# Mutating a minibinder against ribonuclease VapC

The target was ribonuclease VapC from Mesorhizobium.

Target sequence: MLVLDASILVKLFRDEPDSPLAKAAVIHCAERRIAHLAPGLALYEVLSVALHYGVPFDIPVRLIAALKKTGFRFIEPNAEDLNKAEAIATTKTSAHGFPALADSIYHAMAIVRNGTFLTADKRHFDRTRTFGGVQLLAEWRPD

Starting binder sequence: RRRMLRELESFDKEFEKFARRFERKKRDDDDDDDDDDDDDGSSNERAIGFLEAFREILRELIRRLRERQ

Predicted complex (target, then binder):
């Protein structure tokens, strides 16, 4: 199963250089019936992007409804997820700073469910790769 | 049986219809060709872009699901 962050969801709705990989990942999950999910927090981040581009919210809302028909689901973090997210978010790395809370929640949900957090955020990956359960979009391959 | 294919086809048709809403008013009607929708042109282009980017996913899934039928 995959946990998608908002940057991955945005790549499904905008043509960015790595959007073909994001689309391939979702198509693979839908075809192979692999669960792919995000917390509702990701919706608000997608709406923020739509706002920046002047796209009415009706558009991303409808696109997400269609995405749900591929097997995508919004799942909220439970207490176990949040405890793991705290452990991730409070890890001091050799790089300066701490992982962002939102990314730590996405990552934790993947770890708790023995899945993979798919992200394009190389800084989060580098800071947290020792926890496992995270994969860079650029390195995604069908299994 | 394969409900996903029917649902994806329905959404693809809905998105095509929805994209027409962001083109000029009554596209293809010729008596108003001059039209002044340009004041929203950039936002409309981005909205159409979002729809078309996602439709690539739908079309590829539809193609794959049809091949397995």

All structures and outcomes here were predicted computationally, and none was tested experimentally.

## Round 1: Arg46→Glu

Binder Arg46, in the second helix, lay against target Tyr53 and hydrogen-bonded to its backbone. With glutamate there, the design ranked higher and became the current lead.

Glu46 still touched Tyr53 and formed a salt bridge with target Arg14. Elsewhere, binder Phe50 reached target Ala50, while binder Ser43 lost a hydrogen bond to target Gly54. Removing a positive charge near Arg14 may have mattered more than the bridge itself.

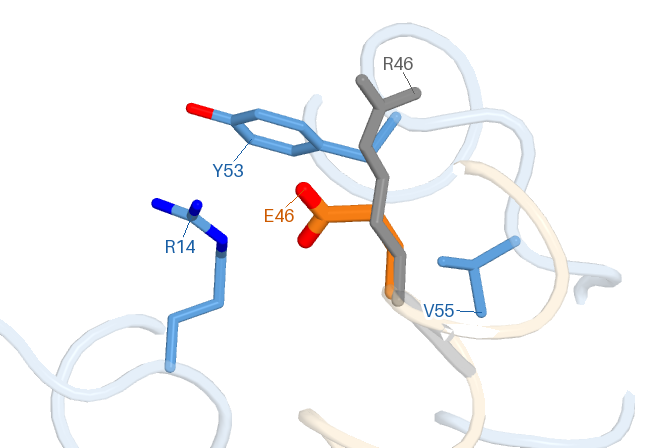
Arg46→Glu, with the old side chain in gray, the new one in orange, and target Arg14, Tyr53 and Val55 in blue. Dashes in these pictures mark polar contacts in a single prediction; the discussion ignores those that don't recur across predictions.

## Round 2: Ile57→Phe

Binder Ile57, further along that helix, nestled against target Leu12, Lys23 and Ile27. Phenylalanine ranked far lower than the current lead.

The ring kept those partners and added target Val26 and Leu67, but contacts from the binder's first helix shifted, and its Glu14 lost a salt bridge to target Arg62. The extra bulk probably disturbed how the two helices sat on the target.

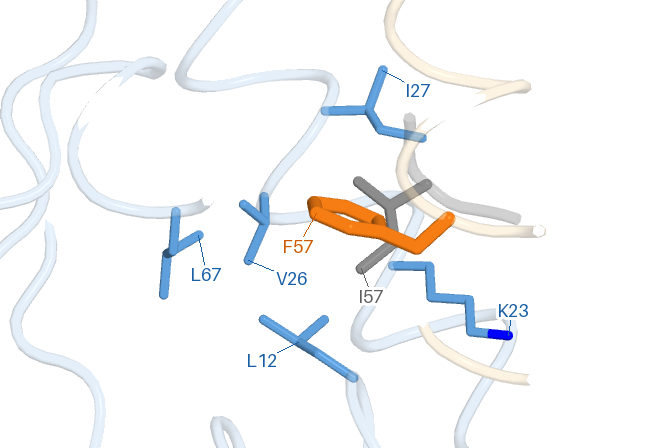
Ile57→Phe among target Leu12, Lys23, Val26, Ile27 and Leu67.

## Round 3: Phe54→His

Binder Phe54, in the second helix, occupied a hydrophobic patch formed by target Phe13, Leu63, Ala66 and Leu67. By the model, the histidine variant was far less likely to bind.

It could not be placed reliably on the target. A smaller, polar ring presumably suited these nonpolar neighbors poorly.

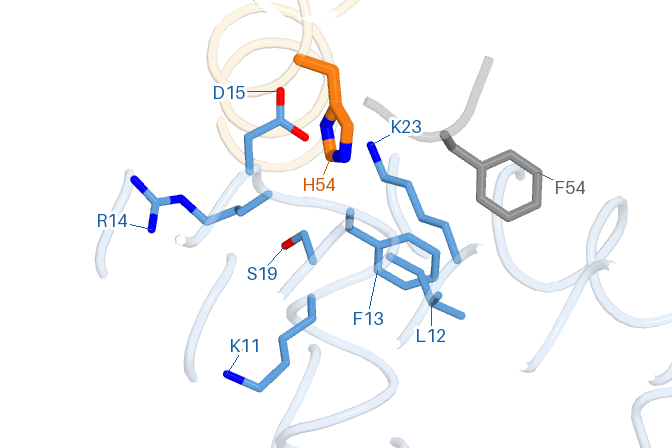
Phe54→His, overlaid on the current lead's pose, with target residues including Leu12, Phe13 and Arg14.

## Round 4: Ala53→Tyr

Binder Ala53 sat against target Phe13 and Arg14, its backbone hydrogen-bonded to target Lys23. Tyrosine proved far inferior by the score.

The prediction gave no dependable arrangement of the complex. The helix ran close to the target here, likely leaving no room for a large ring.

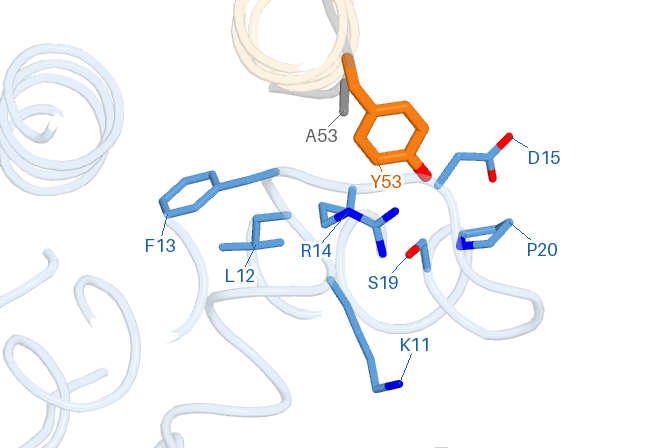
Ala53→Tyr beside target residues including Phe13, Arg14 and Asp15.

## Round 5: Glu7→Asn

In the binder's first helix, Glu7 rested against target Lys69. The mutation to asparagine sent the design far down the ranking.

Asn7 made no consistent contact, and binder Glu14 and Phe15 both lost hold of target Arg62, although a few new contacts appeared elsewhere. A long, acidic side chain near Lys69 may have helped position the whole helix.

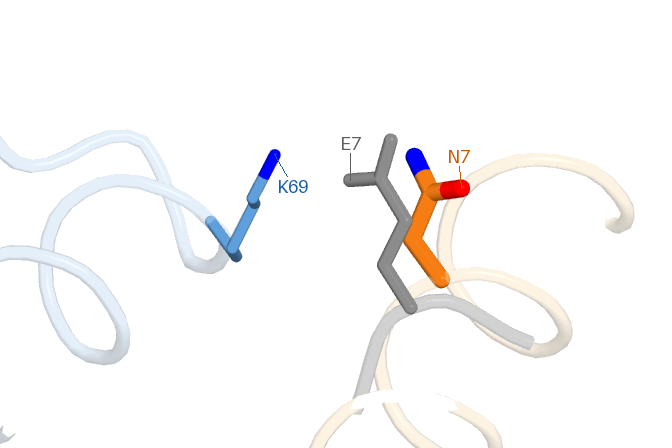
Glu7→Asn with target Lys69.

## Round 6: Leu61→Tyr

Binder Leu61, late in the second helix, touched target Ala30 in the current lead. The tyrosine variant ranked much lower.

Its position on the target was uncertain. One plausible reading is that the long, rigid side chain could not fit against the target helix as leucine had.

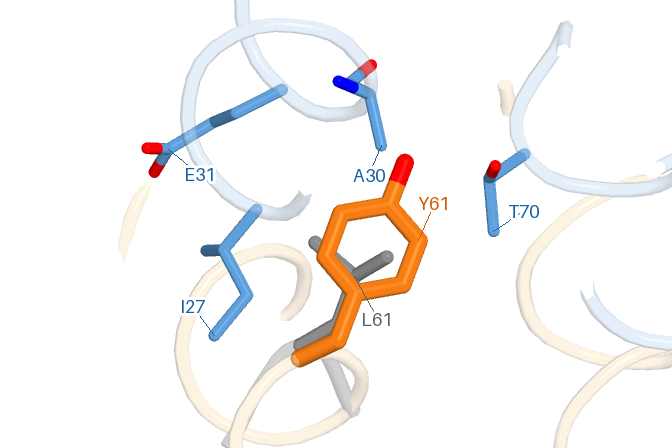
Leu61→Tyr, overlaid on the current lead's pose, with target Ile27, Ala30, Glu31 and Thr70.

## Round 7: Phe54→Leu

Leucine replaced binder Phe54 against target Phe13, Leu63, Ala66 and Leu67. The result was far inferior by the score.

No trustworthy binding mode emerged. Since leucine is also nonpolar, hydrophobicity alone seemed insufficient, and the patch probably needed the ring's size and flat shape.

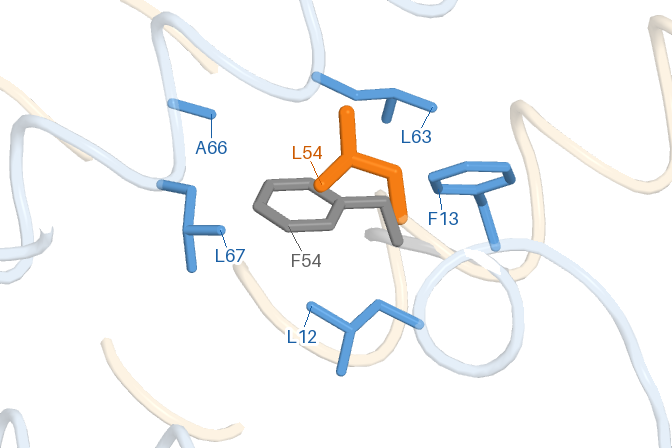
Phe54→Leu with target Leu12, Phe13, Leu63, Ala66 and Leu67.

## Round 8: Phe54→Trp

Binder Phe54, on the same patch around target Phe13 and Leu63, next became tryptophan. The model judged binding much less likely.

It did not settle on a reliable complex. Tryptophan preserved aromatic character, but its double ring was probably too large for the space.

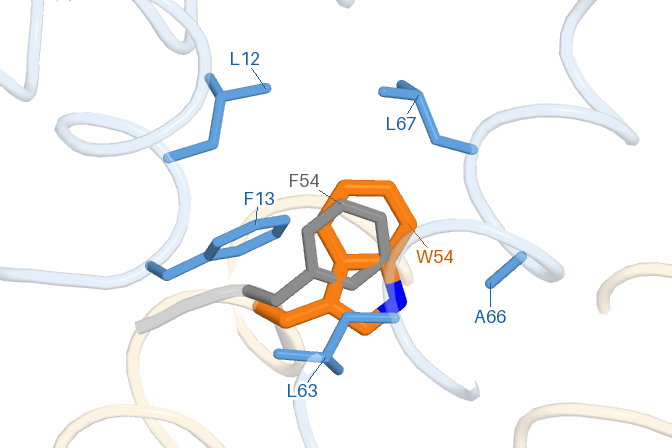
Phe54→Trp facing target Leu12, Phe13, Leu63, Ala66 and Leu67.

## Round 9: Glu46→Ile

Binder Glu46 paired with target Arg14 and leaned on target Tyr53. Isoleucine left the ranking about the same, and the current lead kept glutamate.

Ile46 gave up the salt bridge but touched target Tyr53 and Val55. Nonpolar contact may have compensated, or the gain in round 1 may have come mostly from removing arginine.

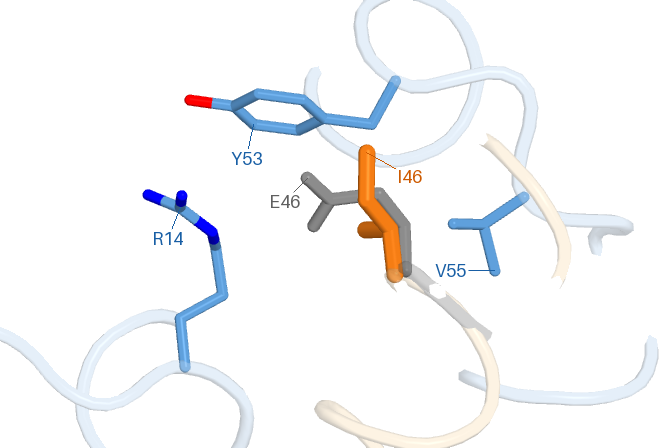
Glu46→Ile near target Arg14, Tyr53 and Val55.

## Round 10: Phe22→Lys

Binder Phe22, in the first helix, lay over target Pro56 and Ile59. By the score, lysine was roughly equivalent, and it was not carried forward.

Lys22 only grazed Pro56. Losing the ring's contacts cost little, which suggested that this position was peripheral.

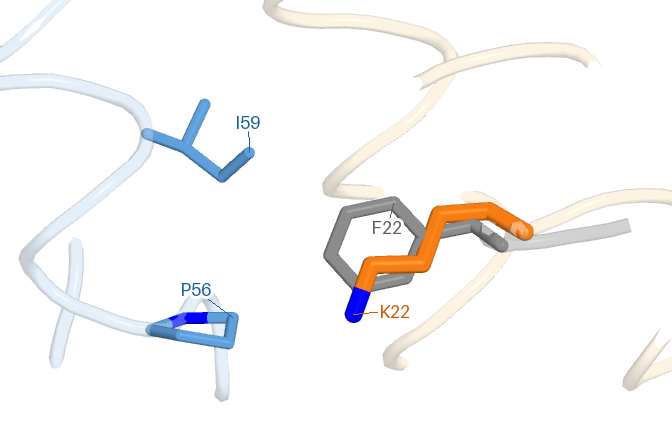
Phe22→Lys with target Pro56 and Ile59.

## Round 11: Phe50→Ile

From the second helix, binder Phe50 reached target Phe13, Arg14, Ala50, Val55, Ile59 and Leu63. With isoleucine in its place, the design ranked far lower.

The model was unsure where this variant would sit. A shorter, branched side chain likely could not span the broad, mostly nonpolar pocket.

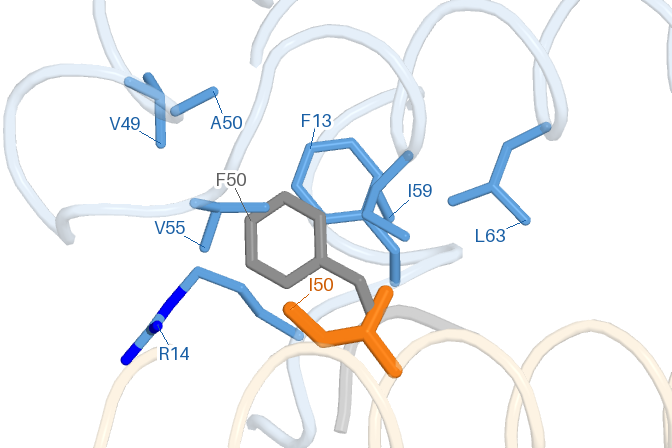
Phe50→Ile among target residues including Phe13, Val55, Ile59 and Leu63.

## Round 12: Phe15→Asp

Binder Phe15, in the first helix, contacted target Arg62, Leu63 and Ala66. Aspartate made binding less likely, by the model.

Asp15 merely brushed Arg62. Binder Glu14 also lost its salt bridge to that arginine, and binder Phe11 came away from target Ala65 and Lys69. A nearby opposite charge apparently could not repay the loss of nonpolar packing.

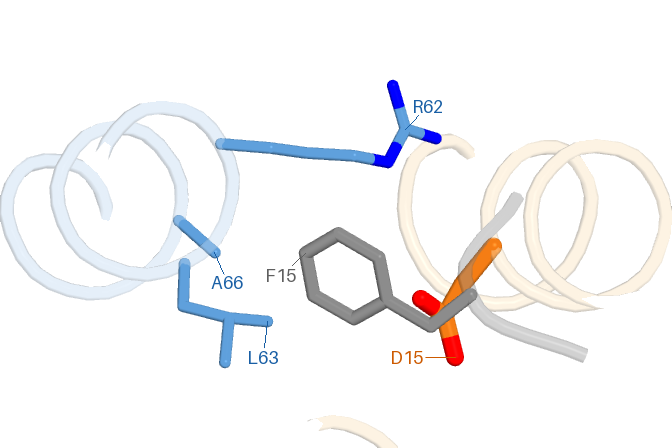
Phe15→Asp beside target Arg62, Leu63 and Ala66.

## Round 13: Ala53→Leu

Leucine took the place of binder Ala53, next to target Phe13, Arg14 and Lys23. This design was far inferior to the current lead by the score.

As with tyrosine, no convincing placement was found. That both an aromatic and an aliphatic replacement fared badly pointed to size as the likely limit.

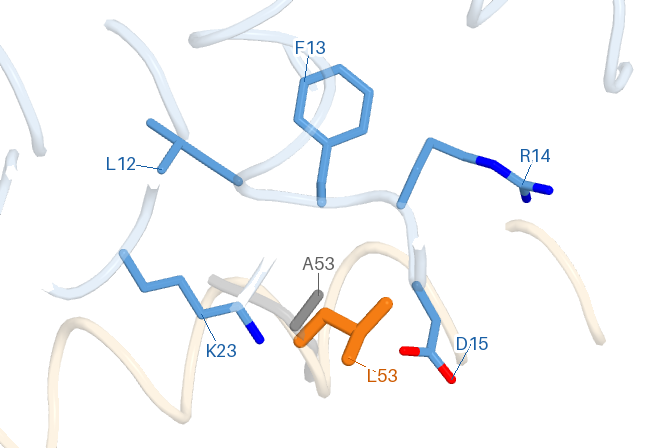
Ala53→Leu with target Leu12, Phe13, Arg14, Asp15 and Lys23.

## Round 14: Phe54→Tyr

This mutation added a hydroxyl to binder Phe54, whose ring met target Phe13, Leu63, Ala66 and Leu67. The variant ranked much lower.

Its docking was too uncertain to interpret. The hydroxyl may have crowded the patch or been buried without a hydrogen-bond partner.

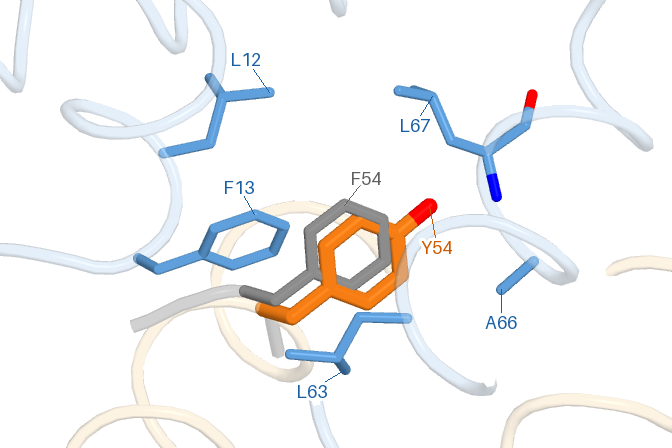
Phe54→Tyr among target Leu12, Phe13, Leu63, Ala66 and Leu67.

## Round 15: Phe18→His

Binder Phe18, in the first helix, leaned on target Arg62. Histidine was superior by the score, and this design, which retained Glu46, became the current lead.

His18 touched target Ile59 instead. A smaller, more polar ring may have suited a partly exposed position, but the contacts alone did not explain the gain.

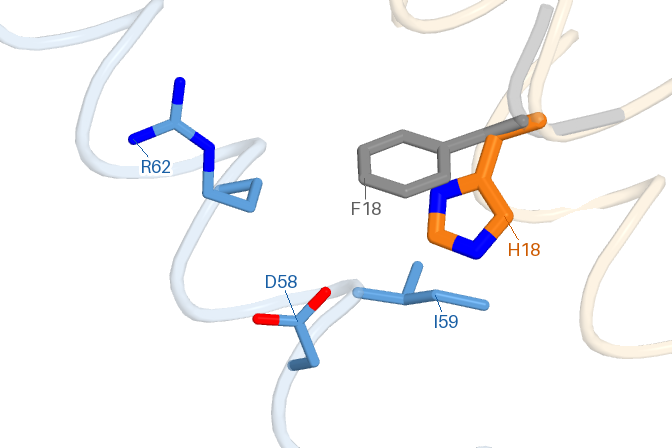
Phe18→His near target Asp58, Ile59 and Arg62.

## Round 16: Ile57→Phe

With His18 now present, phenylalanine again replaced binder Ile57 against target Leu12, Lys23 and Ile27. The model rated the variant far less likely to bind than the current lead.

The ring once more added target Val26 and Leu67, while binder Phe11 lost target Ala65 and binder Phe50 lost target Ala50 and Leu63. In both backgrounds, extra local contact seemed to come at the expense of the fit elsewhere.

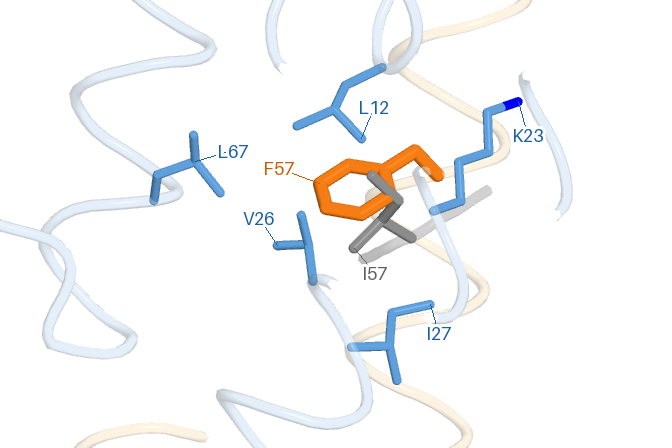
Ile57→Phe with target Leu12, Lys23, Val26, Ile27 and Leu67.

## The final design

The best design came from round 15 and carried Arg46→Glu and Phe18→His. It ranked far higher than the starting design, and its interface was predicted with confidence.

Final binder sequence: RRRMLRELESFDKEFEKHARRFERKKRDDDDDDDDDDDDDGSSNEEAIGFLEAFREILRELIRRLRERQ

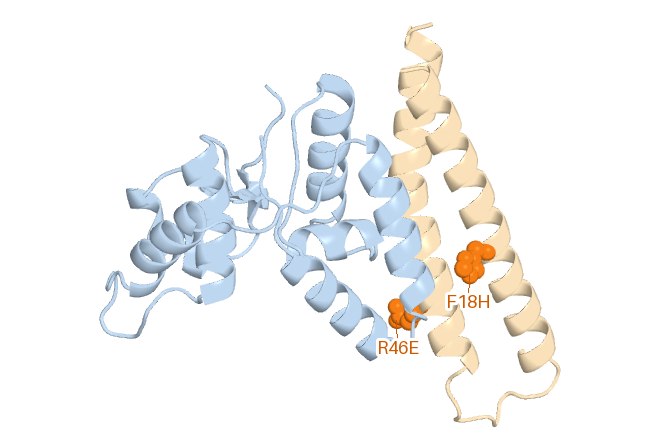
The final complex, with the target in pale blue, the binder in pale orange, and binder His18 and Glu46 as orange spheres.

## What this target wants from a binder

The predictions favored a closely fitted hydrophobic core on the binder's second helix, with Phe50 and Phe54 covering the surface around target Phe13 and Leu63. Every replacement tried at either position ranked far lower. Around that core, they favored a small alanine at binder position 53 and aliphatic side chains at 57 and 61.

On the first helix, the model preferred nonpolar Phe15 against target Leu63 and Ala66, acidic Glu7 beside target Lys69, and histidine over phenylalanine at position 18. Binder position 22 tolerated lysine, and position 46, near target Arg14, did about equally well with glutamate or isoleucine.

The predictions argued against extra bulk at binder positions 53, 57 and 61, against changing the core rings, and against arginine at 46. They also gave reason to judge each new contact by what happened across the rest of the interface.